The target is the ribosome maturation factor RimM from *Pseudoramibacter alactolyticus*.

Target sequence: MSGKGMKEINMKDWLTIGQVVNVHGIRGEIKVAPMTDDVQRFDALDQVWLMHPRKEEKKAYAIESVRVHKGNVLIKLAGVDNRNASEALKQFHVMIPREQGEPLGDHEIYIADLIGMNVVDCARGEIGVVADVLTTTGTVDTLDIRLAGGRKHLYVPFRRIFFPDWDLAAGVLSADIPQDYFEL

Starting binder, a 68-residue miniprotein: QSERELLDEYYAIAKALDDDEDDDEETEEKREKRRQLREIKGRVGHVGRVKVSDSDLSEEELERLRRQ

This is the structural model for those sequences.
Amino acid sequence: MSGKGMKEINMKDWLTIGQVVNVHGIRGEIKVAPMTDDVQRFDALDQVWLMHPRKEEKKAYAIESVRVHKGNVLIKLAGVDNRNASEALKQFHVMIPREQGEPLGDHEIYIADLIGMNVVDCARGEIGVVADVLTTTGTVDTLDIRLAGGRKHLYVPFRRIFFPDWDLAAGVLSADIPQDYFEL
Amino acid sequence: QSERELLDEYYAIAKALDDDEDDDEETEEKREKRRQLREIKGRVGHVGRVKVSDSDLSEEELERLRRQ
Repeated sequence: MSGKGMKEINMKDWLTIGQVVNVHGIRGEIKVAPMTDDVQRFDALDQVWLMHPRKEEKKAYAIESVRVHKGNVLIKLAGVDNRNASEALKQFHVMIPREQGEPLGDHEIYIADLIGMNVVDCARGEIGVVADVLTTTGTVDTLDIRLAGGRKHLYVPFRRIFFPDWDLAAGVLSADIPQDYFEL
Repeated sequence: QSERELLDEYYAIAKALDDDEDDDEETEEKREKRRQLREIKGRVGHVGRVKVSDSDLSEEELERLRRQ
């Protein structure tokens, strides 16, 4: 059987754009707390995928209508036609394929994808993982790197000369970090 | 906090705000909840983005490194 294992979900291929927090009415509308900058993006979608947070299976649903309601989004999904059906979708994550997301600019990466990457330094090999991204207005963002083997963290400006490349599929951030950042 | 823990926290906060939607009073508690949602969304949602910088180190950054 050539299909075994091929149905496993690769989370790098999917974007989470909201979570179902409630239902609305008796005709099957779900209320979604958005995880996007612009709730109007939901108007452009023809379908979404819903996944229970503790399961790896996704089910596709065509969108019949979308409207904004007090900072949340009310969605009518095809085939979800009554309160019992919509109630069953509470807590589900609302997802789309990554290629349907807003285009990233050159040299941009989502913070959610950067956090957790393995940092591989050209001189030192694997040094740790990105624990956080520290953003400030008007300055270069800083990566908070948790070093392997302890509780020590490095704080390194997110500059191309220090981080020349990344591989999203492999979860690897290439680094060339000056020794000064490692000194006590 | 793990991604799972942050997503669970997002749900709980968003649910709490939704449960109180008929109360029009904007309290400090509601403002804090919305701030928390924005912070979580920036870390586990595909919202917050950063650009790797091509710029040279600032004068302050260079001075700081020279003092080491």

Every structure and outcome described here was computed by a structure prediction model, and none has been tested in the laboratory.

Step 1 combined two substitutions, L7F and K51F. Leu7, on the binder's first helix, packed against the target's Met35 and His93, and its backbone hydrogen-bonded to the target's Gln19. Lys51, on the binder's strand, lay along the target's His107 and Glu108. Together the changes were predicted to stabilize the complex, and the double mutant became the reference. Phe7 kept Met35 and His93 and added the target's Thr16, though the backbone bond to Gln19 was no longer seen. Phe51 covered the same two residues as the lysine had. A likely reason is the larger hydrophobic surface that phenylalanine offers, but the pair was not separated.

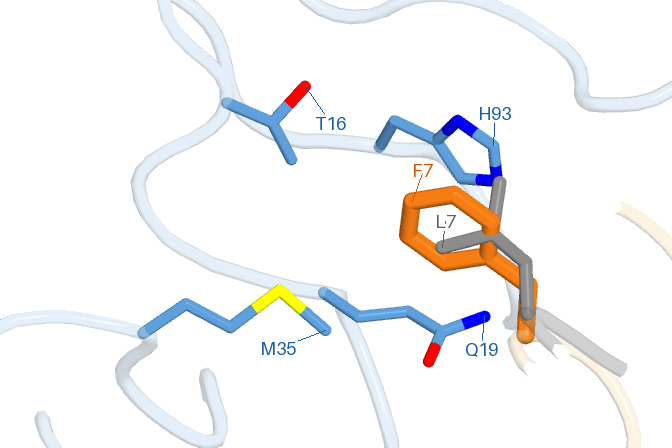
Close-up of L7F, with the old side chain in gray, the new one in orange and the target's Thr16, Gln19, Met35 and His93 in blue. In every panel, a dashed line is a polar contact in that particular model; the discussion ignores those that don't recur across predictions.

Step 2 brought R49Y and D54E to that reference. Arg49, on the binder's strand, packed against the target's Leu104 and Tyr110 and formed a salt bridge with its Glu108. Asp54, in the following loop, came only loosely near the target's Arg160. Predicted binding was reduced, so the reference stayed as it was. Tyr49 still packed against Leu104, Glu108 and Tyr110 but had no charge to pair with Glu108, while Glu54 gained a salt bridge to Arg160. The lost ion pair at position 49 may have cost more than the new one returned.

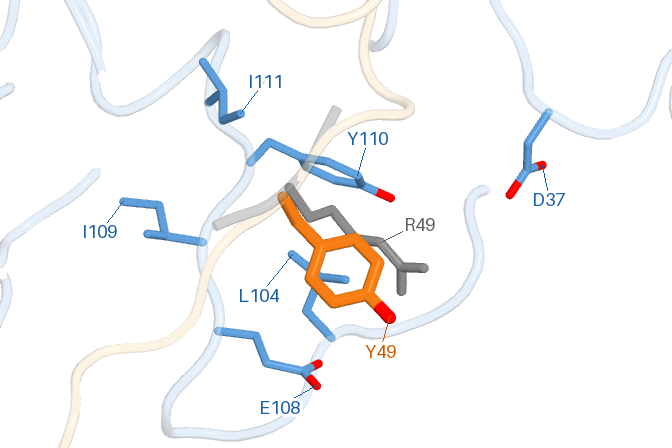
Close-up of R49Y with the target's Asp37, Leu104, Glu108, Ile109, Tyr110 and Ile111.

In step 3 the substitutions were F7Y and K15A. Phe7 sat against the target's Thr16, Met35 and His93; Lys15, two turns further along the same helix, was close to the target's Lys90, a neighbor of like charge. The double mutant was predicted to bind much worse and was dropped. Yet Tyr7 kept all three packing partners and gained a hydrogen bond to Thr16, and Ala15 merely grazed the target's Val21. Elsewhere, Val44 lost its packing on Met35 and His46 a backbone bond to Thr16. These contacts do not account for so large a drop.

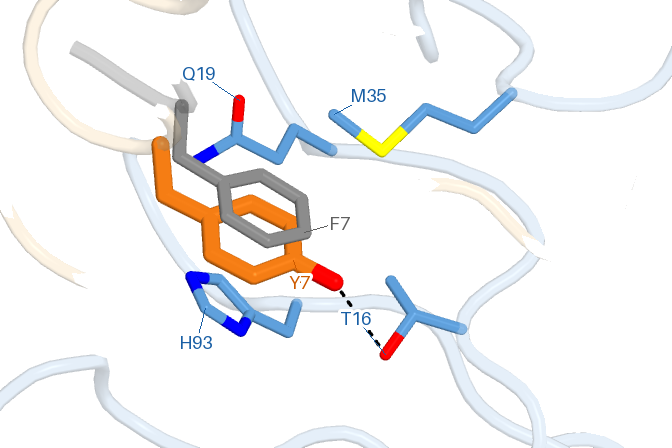
Close-up of F7Y with the target's Thr16, Gln19, Met35 and His93.

Step 4 paired Y11Q with G48S. Tyr11, on the first helix, packed against the target's Val21 and Gln91. Gly48, in the loop before the binder's strand, made a backbone-to-backbone hydrogen bond with the target's Ile111. The changes were expected to reduce affinity severely, and the reference was kept. The model could no longer place the binder reliably on the target, so there are no new contacts to read. Glutamine lacks the aromatic ring that covered Val21, which may be part of the cause, though G48S could have contributed.

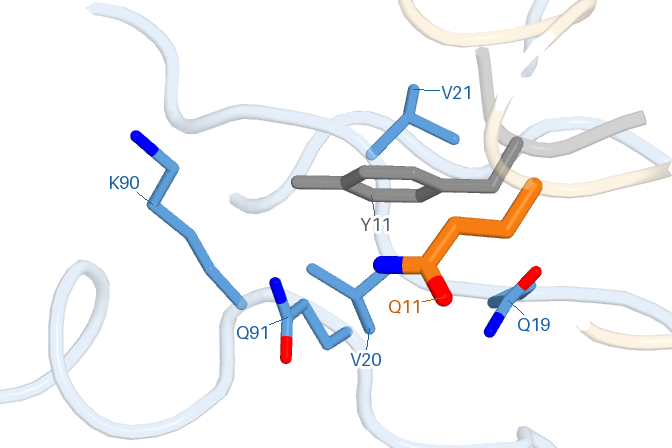
Close-up of Y11Q with the target's Gln19, Val20, Val21, Lys90 and Gln91.

Step 5 tested E3W with E21Y. Glu3, near the start of the first helix, had no steady contact with the target. Glu21, in the loop after that helix, formed a salt bridge with the target's Lys31, and its backbone hydrogen-bonded to Lys70. The pair was predicted to destabilize the complex strongly, and neither change was carried forward. Again no dependable placement emerged. Tyrosine carries no negative charge to pair with Lys31, a plausible part of the loss, but the new tryptophan cannot be excluded.

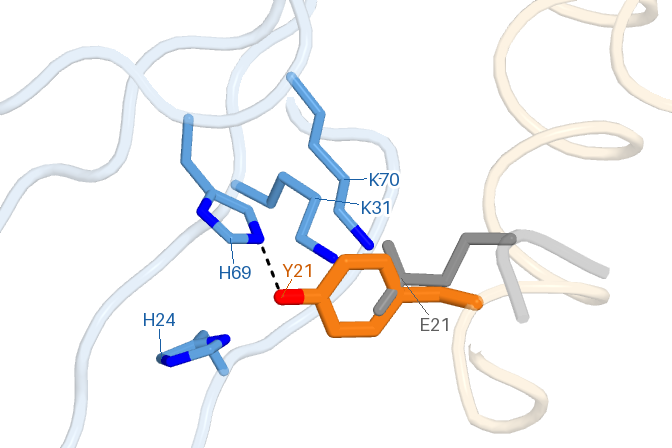
Close-up of E21Y with the target's His24, Lys31, His69 and Lys70.

Step 6 returned to position 11 with Y11A, alongside V44T. In the reference, Tyr11 packed against the target's Val21 and Gln91, and Val44, on the binder's second helix, against its Met35. Predicted binding was much worse, and the reference remained in place. The binder's position on the target was once more uncertain. Alanine is too small to replace the tyrosine's surface, and threonine is more polar than valine beside Met35; either could have mattered.

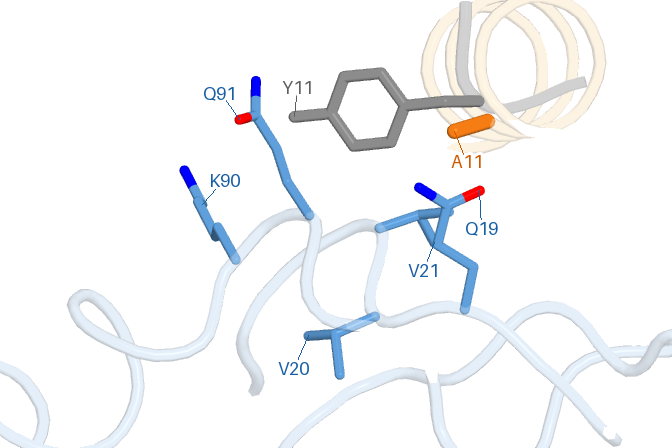
Close-up of Y11A with the target's Gln19, Val20, Val21, Lys90 and Gln91.

The substitutions in step 7 were S53V and Q68R. Ser53, in the loop after the binder's strand, packed against the target's Val140 and made backbone-to-backbone hydrogen bonds with Phe158 and Arg160. Gln68, the last residue, had no steady partner. Predicted binding was essentially unchanged, and the reference was retained. Val53 kept every one of those contacts and Arg68 found none, although Ser55 and Leu57 each lost a contact with the target's Arg159. Since position 53 bonds through its backbone, its side chain can probably vary.

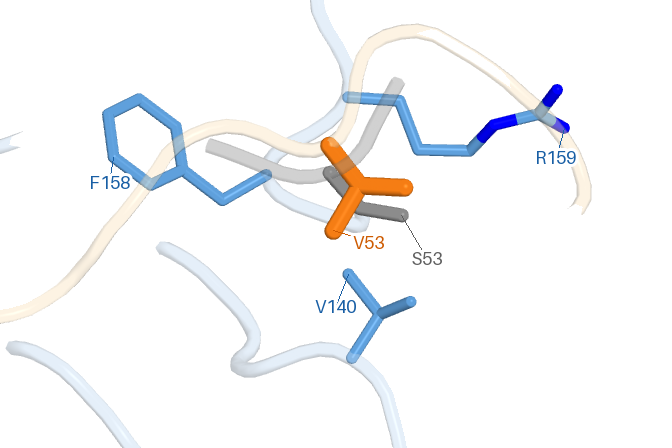
Close-up of S53V with the target's Val140, Phe158 and Arg159.

Step 8 changed the same two positions as step 5, this time as E3K and E21D. Glu3 was still without a steady partner, and Glu21 still held Lys31 by a salt bridge and Lys70 by a backbone hydrogen bond. The complex was predicted to be far less stable, so both changes were discarded. Asp21 came only loosely near Lys70, and Lys3 hovered by the target's Ile111, Asp132 and Val133. His46 also lost its hydrogen bonds to Thr16. Aspartate keeps the charge but is shorter, so reach may matter as well as charge at position 21; E3K clouds the comparison.

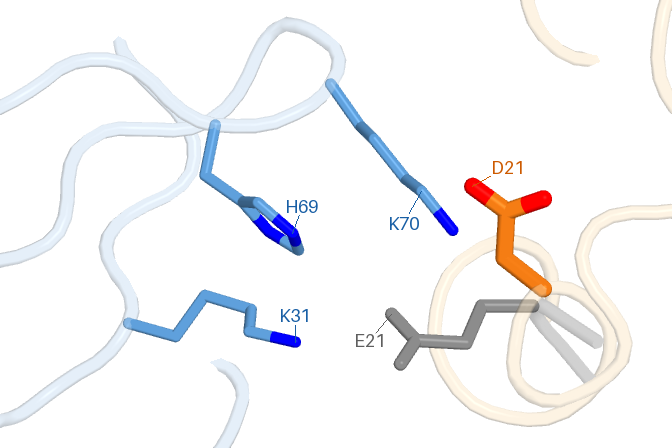
Close-up of E21D with the target's Lys31, His69 and Lys70.

Step 9 placed a positive charge at position 11 with Y11R, together with Q68K. Tyr11 had the same packing on Val21 and Gln91, and Gln68 had no steady contact. Affinity was expected to fall sharply, leaving the reference unchanged. No reliable arrangement of the two proteins was found. Arginine is long, but it is charged and not aromatic, and the target's Lys90 lies nearby, so repulsion may have added to the loss of the ring.

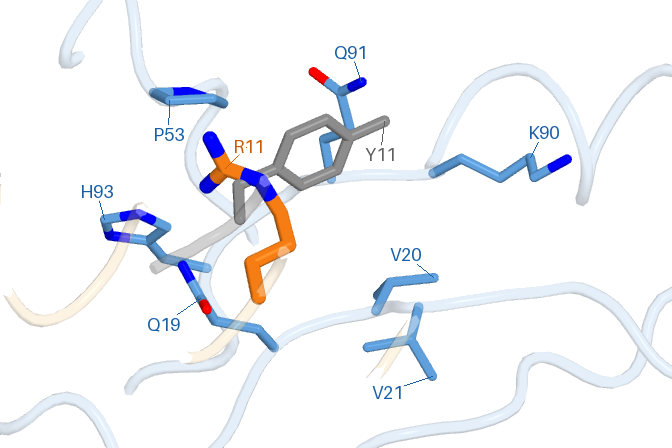
Close-up of Y11R with the target's Gln19, Val20, Val21, Pro53, Lys90, Gln91 and His93.

Step 10 joined F7Y, seen before in step 3, to Y10S. Phe7 packed against Thr16, Met35 and His93. Tyr10 packed against the target's Ala33 and Met35, and its side chain hydrogen-bonded to the backbone of Pro34. The double mutant was predicted to bind worse, though the drop was smaller than in step 3, and it was not kept. Tyr7 again held its packing and bonded to Thr16, while Ser10 exchanged its old contacts for a hydrogen bond to Gln19. Serine is probably too small to cover Ala33 and Met35.

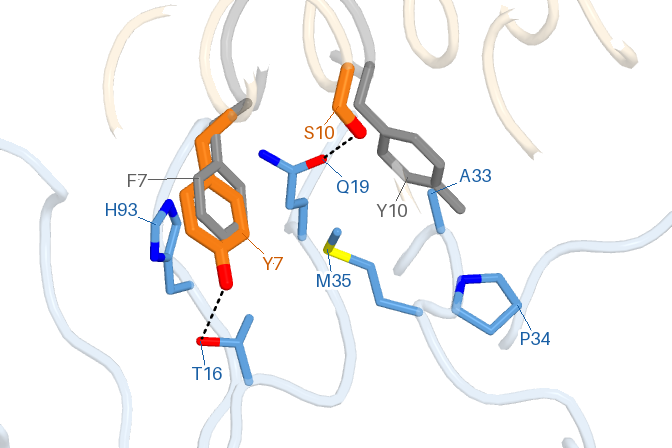
Close-up of F7Y and Y10S with the target's Thr16, Gln19, Ala33, Pro34, Met35 and His93.

Step 11 altered neighboring loop residues with V47T and G48A. Val47 packed against the target's Met35, Thr36 and Asp37, and Gly48 made its backbone bond to Ile111. The model saw no real difference in binding, and the reference stood. Thr47 kept Met35 and Thr36 and hydrogen-bonded to Asp37; Ala48 kept the bond to Ile111 and packed against it too. Both replacements are close in size to the originals, which probably explains why they were tolerated.

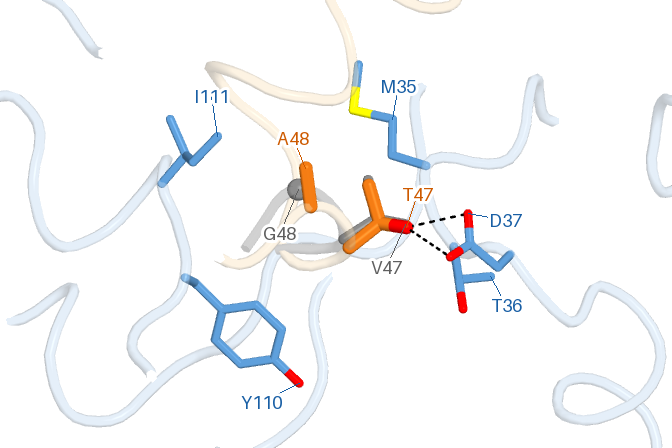
Close-up of V47T and G48A with the target's Met35, Thr36, Asp37, Tyr110 and Ile111.

In step 12, Y10F was combined with G42M. Tyr10 had its packing on Ala33 and Met35 and its hydrogen bond to the backbone of Pro34, while Gly42, on the second helix, was only loosely near Ile111. This pair was predicted to bind better and became the new reference. Phe10 gave up the hydrogen bond but packed against Gln19 as well as Ala33 and Met35. Met42 stayed loosely placed near Ile111 and Ala112. A less polar ring may suit the surface around Met35 better, though G42M may share the credit.

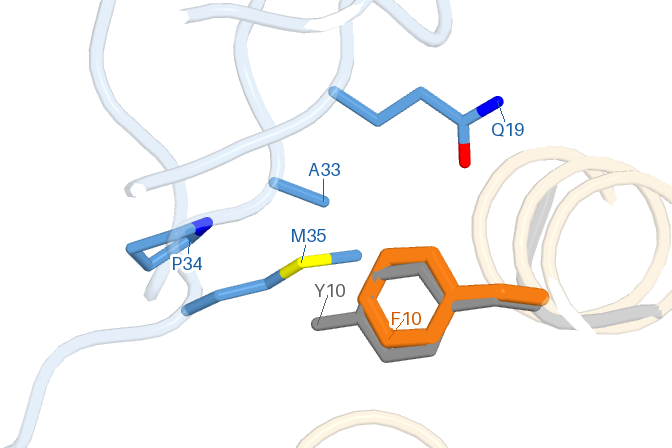
Close-up of Y10F with the target's Gln19, Ala33, Pro34 and Met35.

Step 13 applied H46P and V50I to this new reference. His46, in the loop before the strand, packed against the target's Leu15, Tyr110 and Ala112 and hydrogen-bonded to Thr16 and Asp113. Val50, on the strand, paired backbone to backbone with Ile109 and packed against Ile111, Val133, Asp141 and Phe158. Predicted binding was about the same, so the reference was not replaced. Pro46 kept only Tyr110, whereas Ile50 kept the strand pairing and most of its packing, adding Leu114. Why losing so many histidine contacts cost so little is not clear from the model.

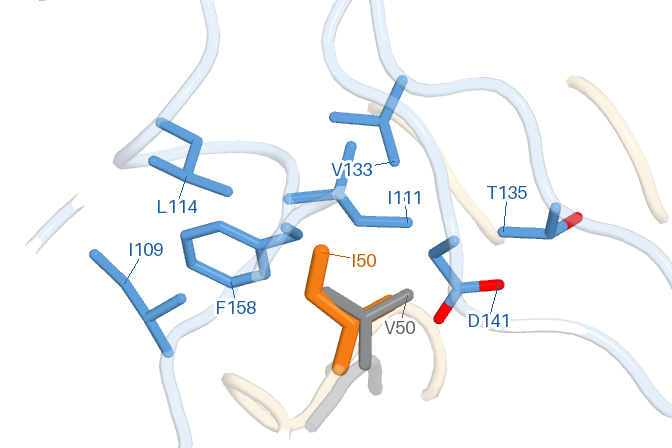
Close-up of V50I with the target's Ile109, Ile111, Leu114, Val133, Thr135, Asp141 and Phe158.

Step 14 tried M42I and L65N. Met42 was loosely near Ile111 and Ala112, and Leu65, on the binder's third helix, packed against the target's Pro178. Neither gain nor loss of affinity was expected, and the reference held. Ile42 packed against Ile111, while Asn65 lost its steady contact. The Pro178 contact is perhaps minor, or its loss was offset by the isoleucine.

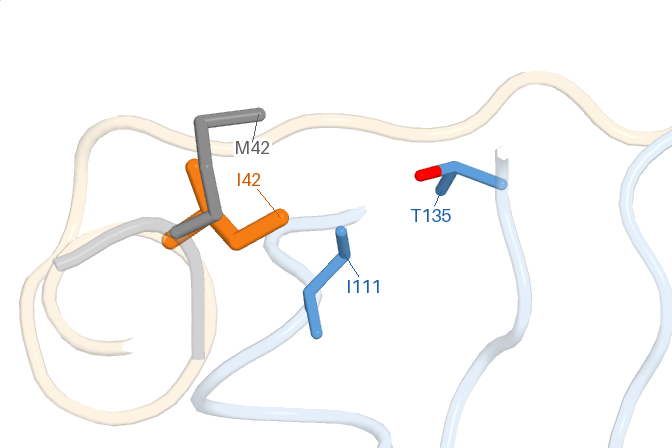
Close-up of M42I with the target's Ile111 and Thr135.

Step 15 combined F7L, which restored the starting residue, with V52I. Phe7 packed against Thr16, Met35 and His93. Val52, at the end of the strand, paired with the backbone of His107 and packed against His107, Phe158, Arg159, Arg160 and Trp166. The complex was predicted to be less stable, and the reference was kept. Leu7 touched only His93, while Ile52 kept all its contacts and added Phe163. The smaller, non-aromatic side chain at position 7 is the likelier weakness.

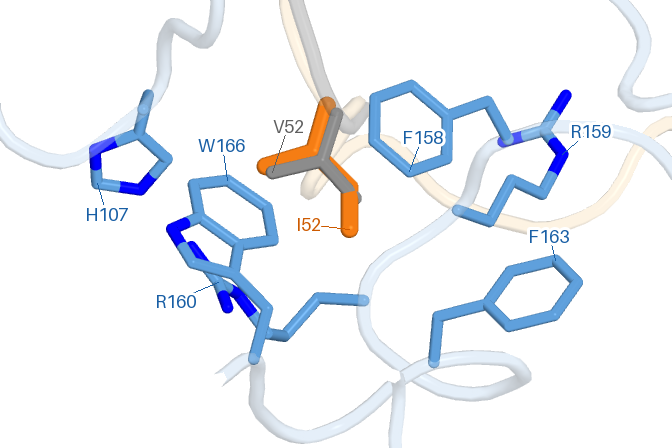
Close-up of V52I with the target's His107, Phe158, Arg159, Arg160, Phe163 and Trp166.

The best design overall is therefore the reference set in step 12, which carries L7F, Y10F, G42M and K51F and is predicted to bind better than the starting binder.

Best design: QSERELFDEFYAIAKALDDDEDDDEETEEKREKRRQLREIKMRVGHVGRVFVSDSDLSEEELERLRRQ

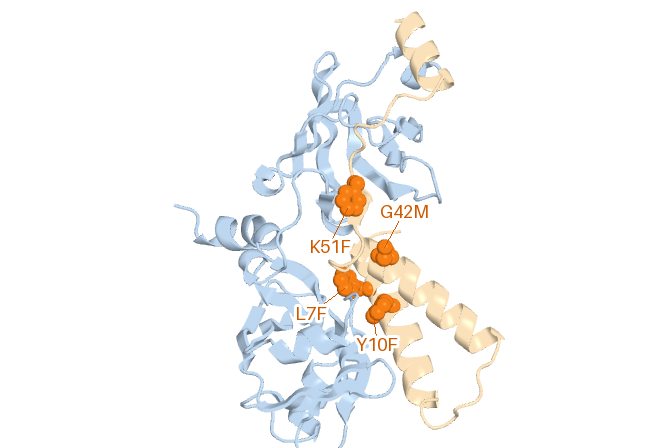
The whole complex, with the target in pale blue, the binder in pale orange and the side chains that differ from the starting design as orange spheres.

The predictions favor a binder whose first helix presents aromatic side chains to this target. Position 7 did best as phenylalanine, against Thr16, Met35 and His93; leucine and tyrosine both appeared in weaker designs. Position 10 also favors phenylalanine over tyrosine, and a small polar serine there is best avoided. Position 11 appears to need its tyrosine over Val21 and Gln91, since designs with glutamine, alanine or arginine all fared far worse. Position 21 seems to want glutamate, long enough and negative enough to reach Lys31, and position 49 an arginine to pair with Glu108. Because every step changed two residues at once, these remain inferences, not isolated effects.

Along the strand and its flanking loops, backbone hydrogen bonds from positions 48, 50, 52 and 53 tie the binder to the target, so modest side-chain changes such as G48A, V50I and S53V were tolerated in the pairs tried. Positions 42, 46, 47 and 65 also looked forgiving. The main things to avoid are removing the ring at position 11, shrinking the side chains that cover Met35, and giving up acidic or basic residues that pair with opposite charges on the target. An added hydrogen bond is no guarantee of a better design: F7Y gained one, yet both designs carrying it were predicted to bind worse.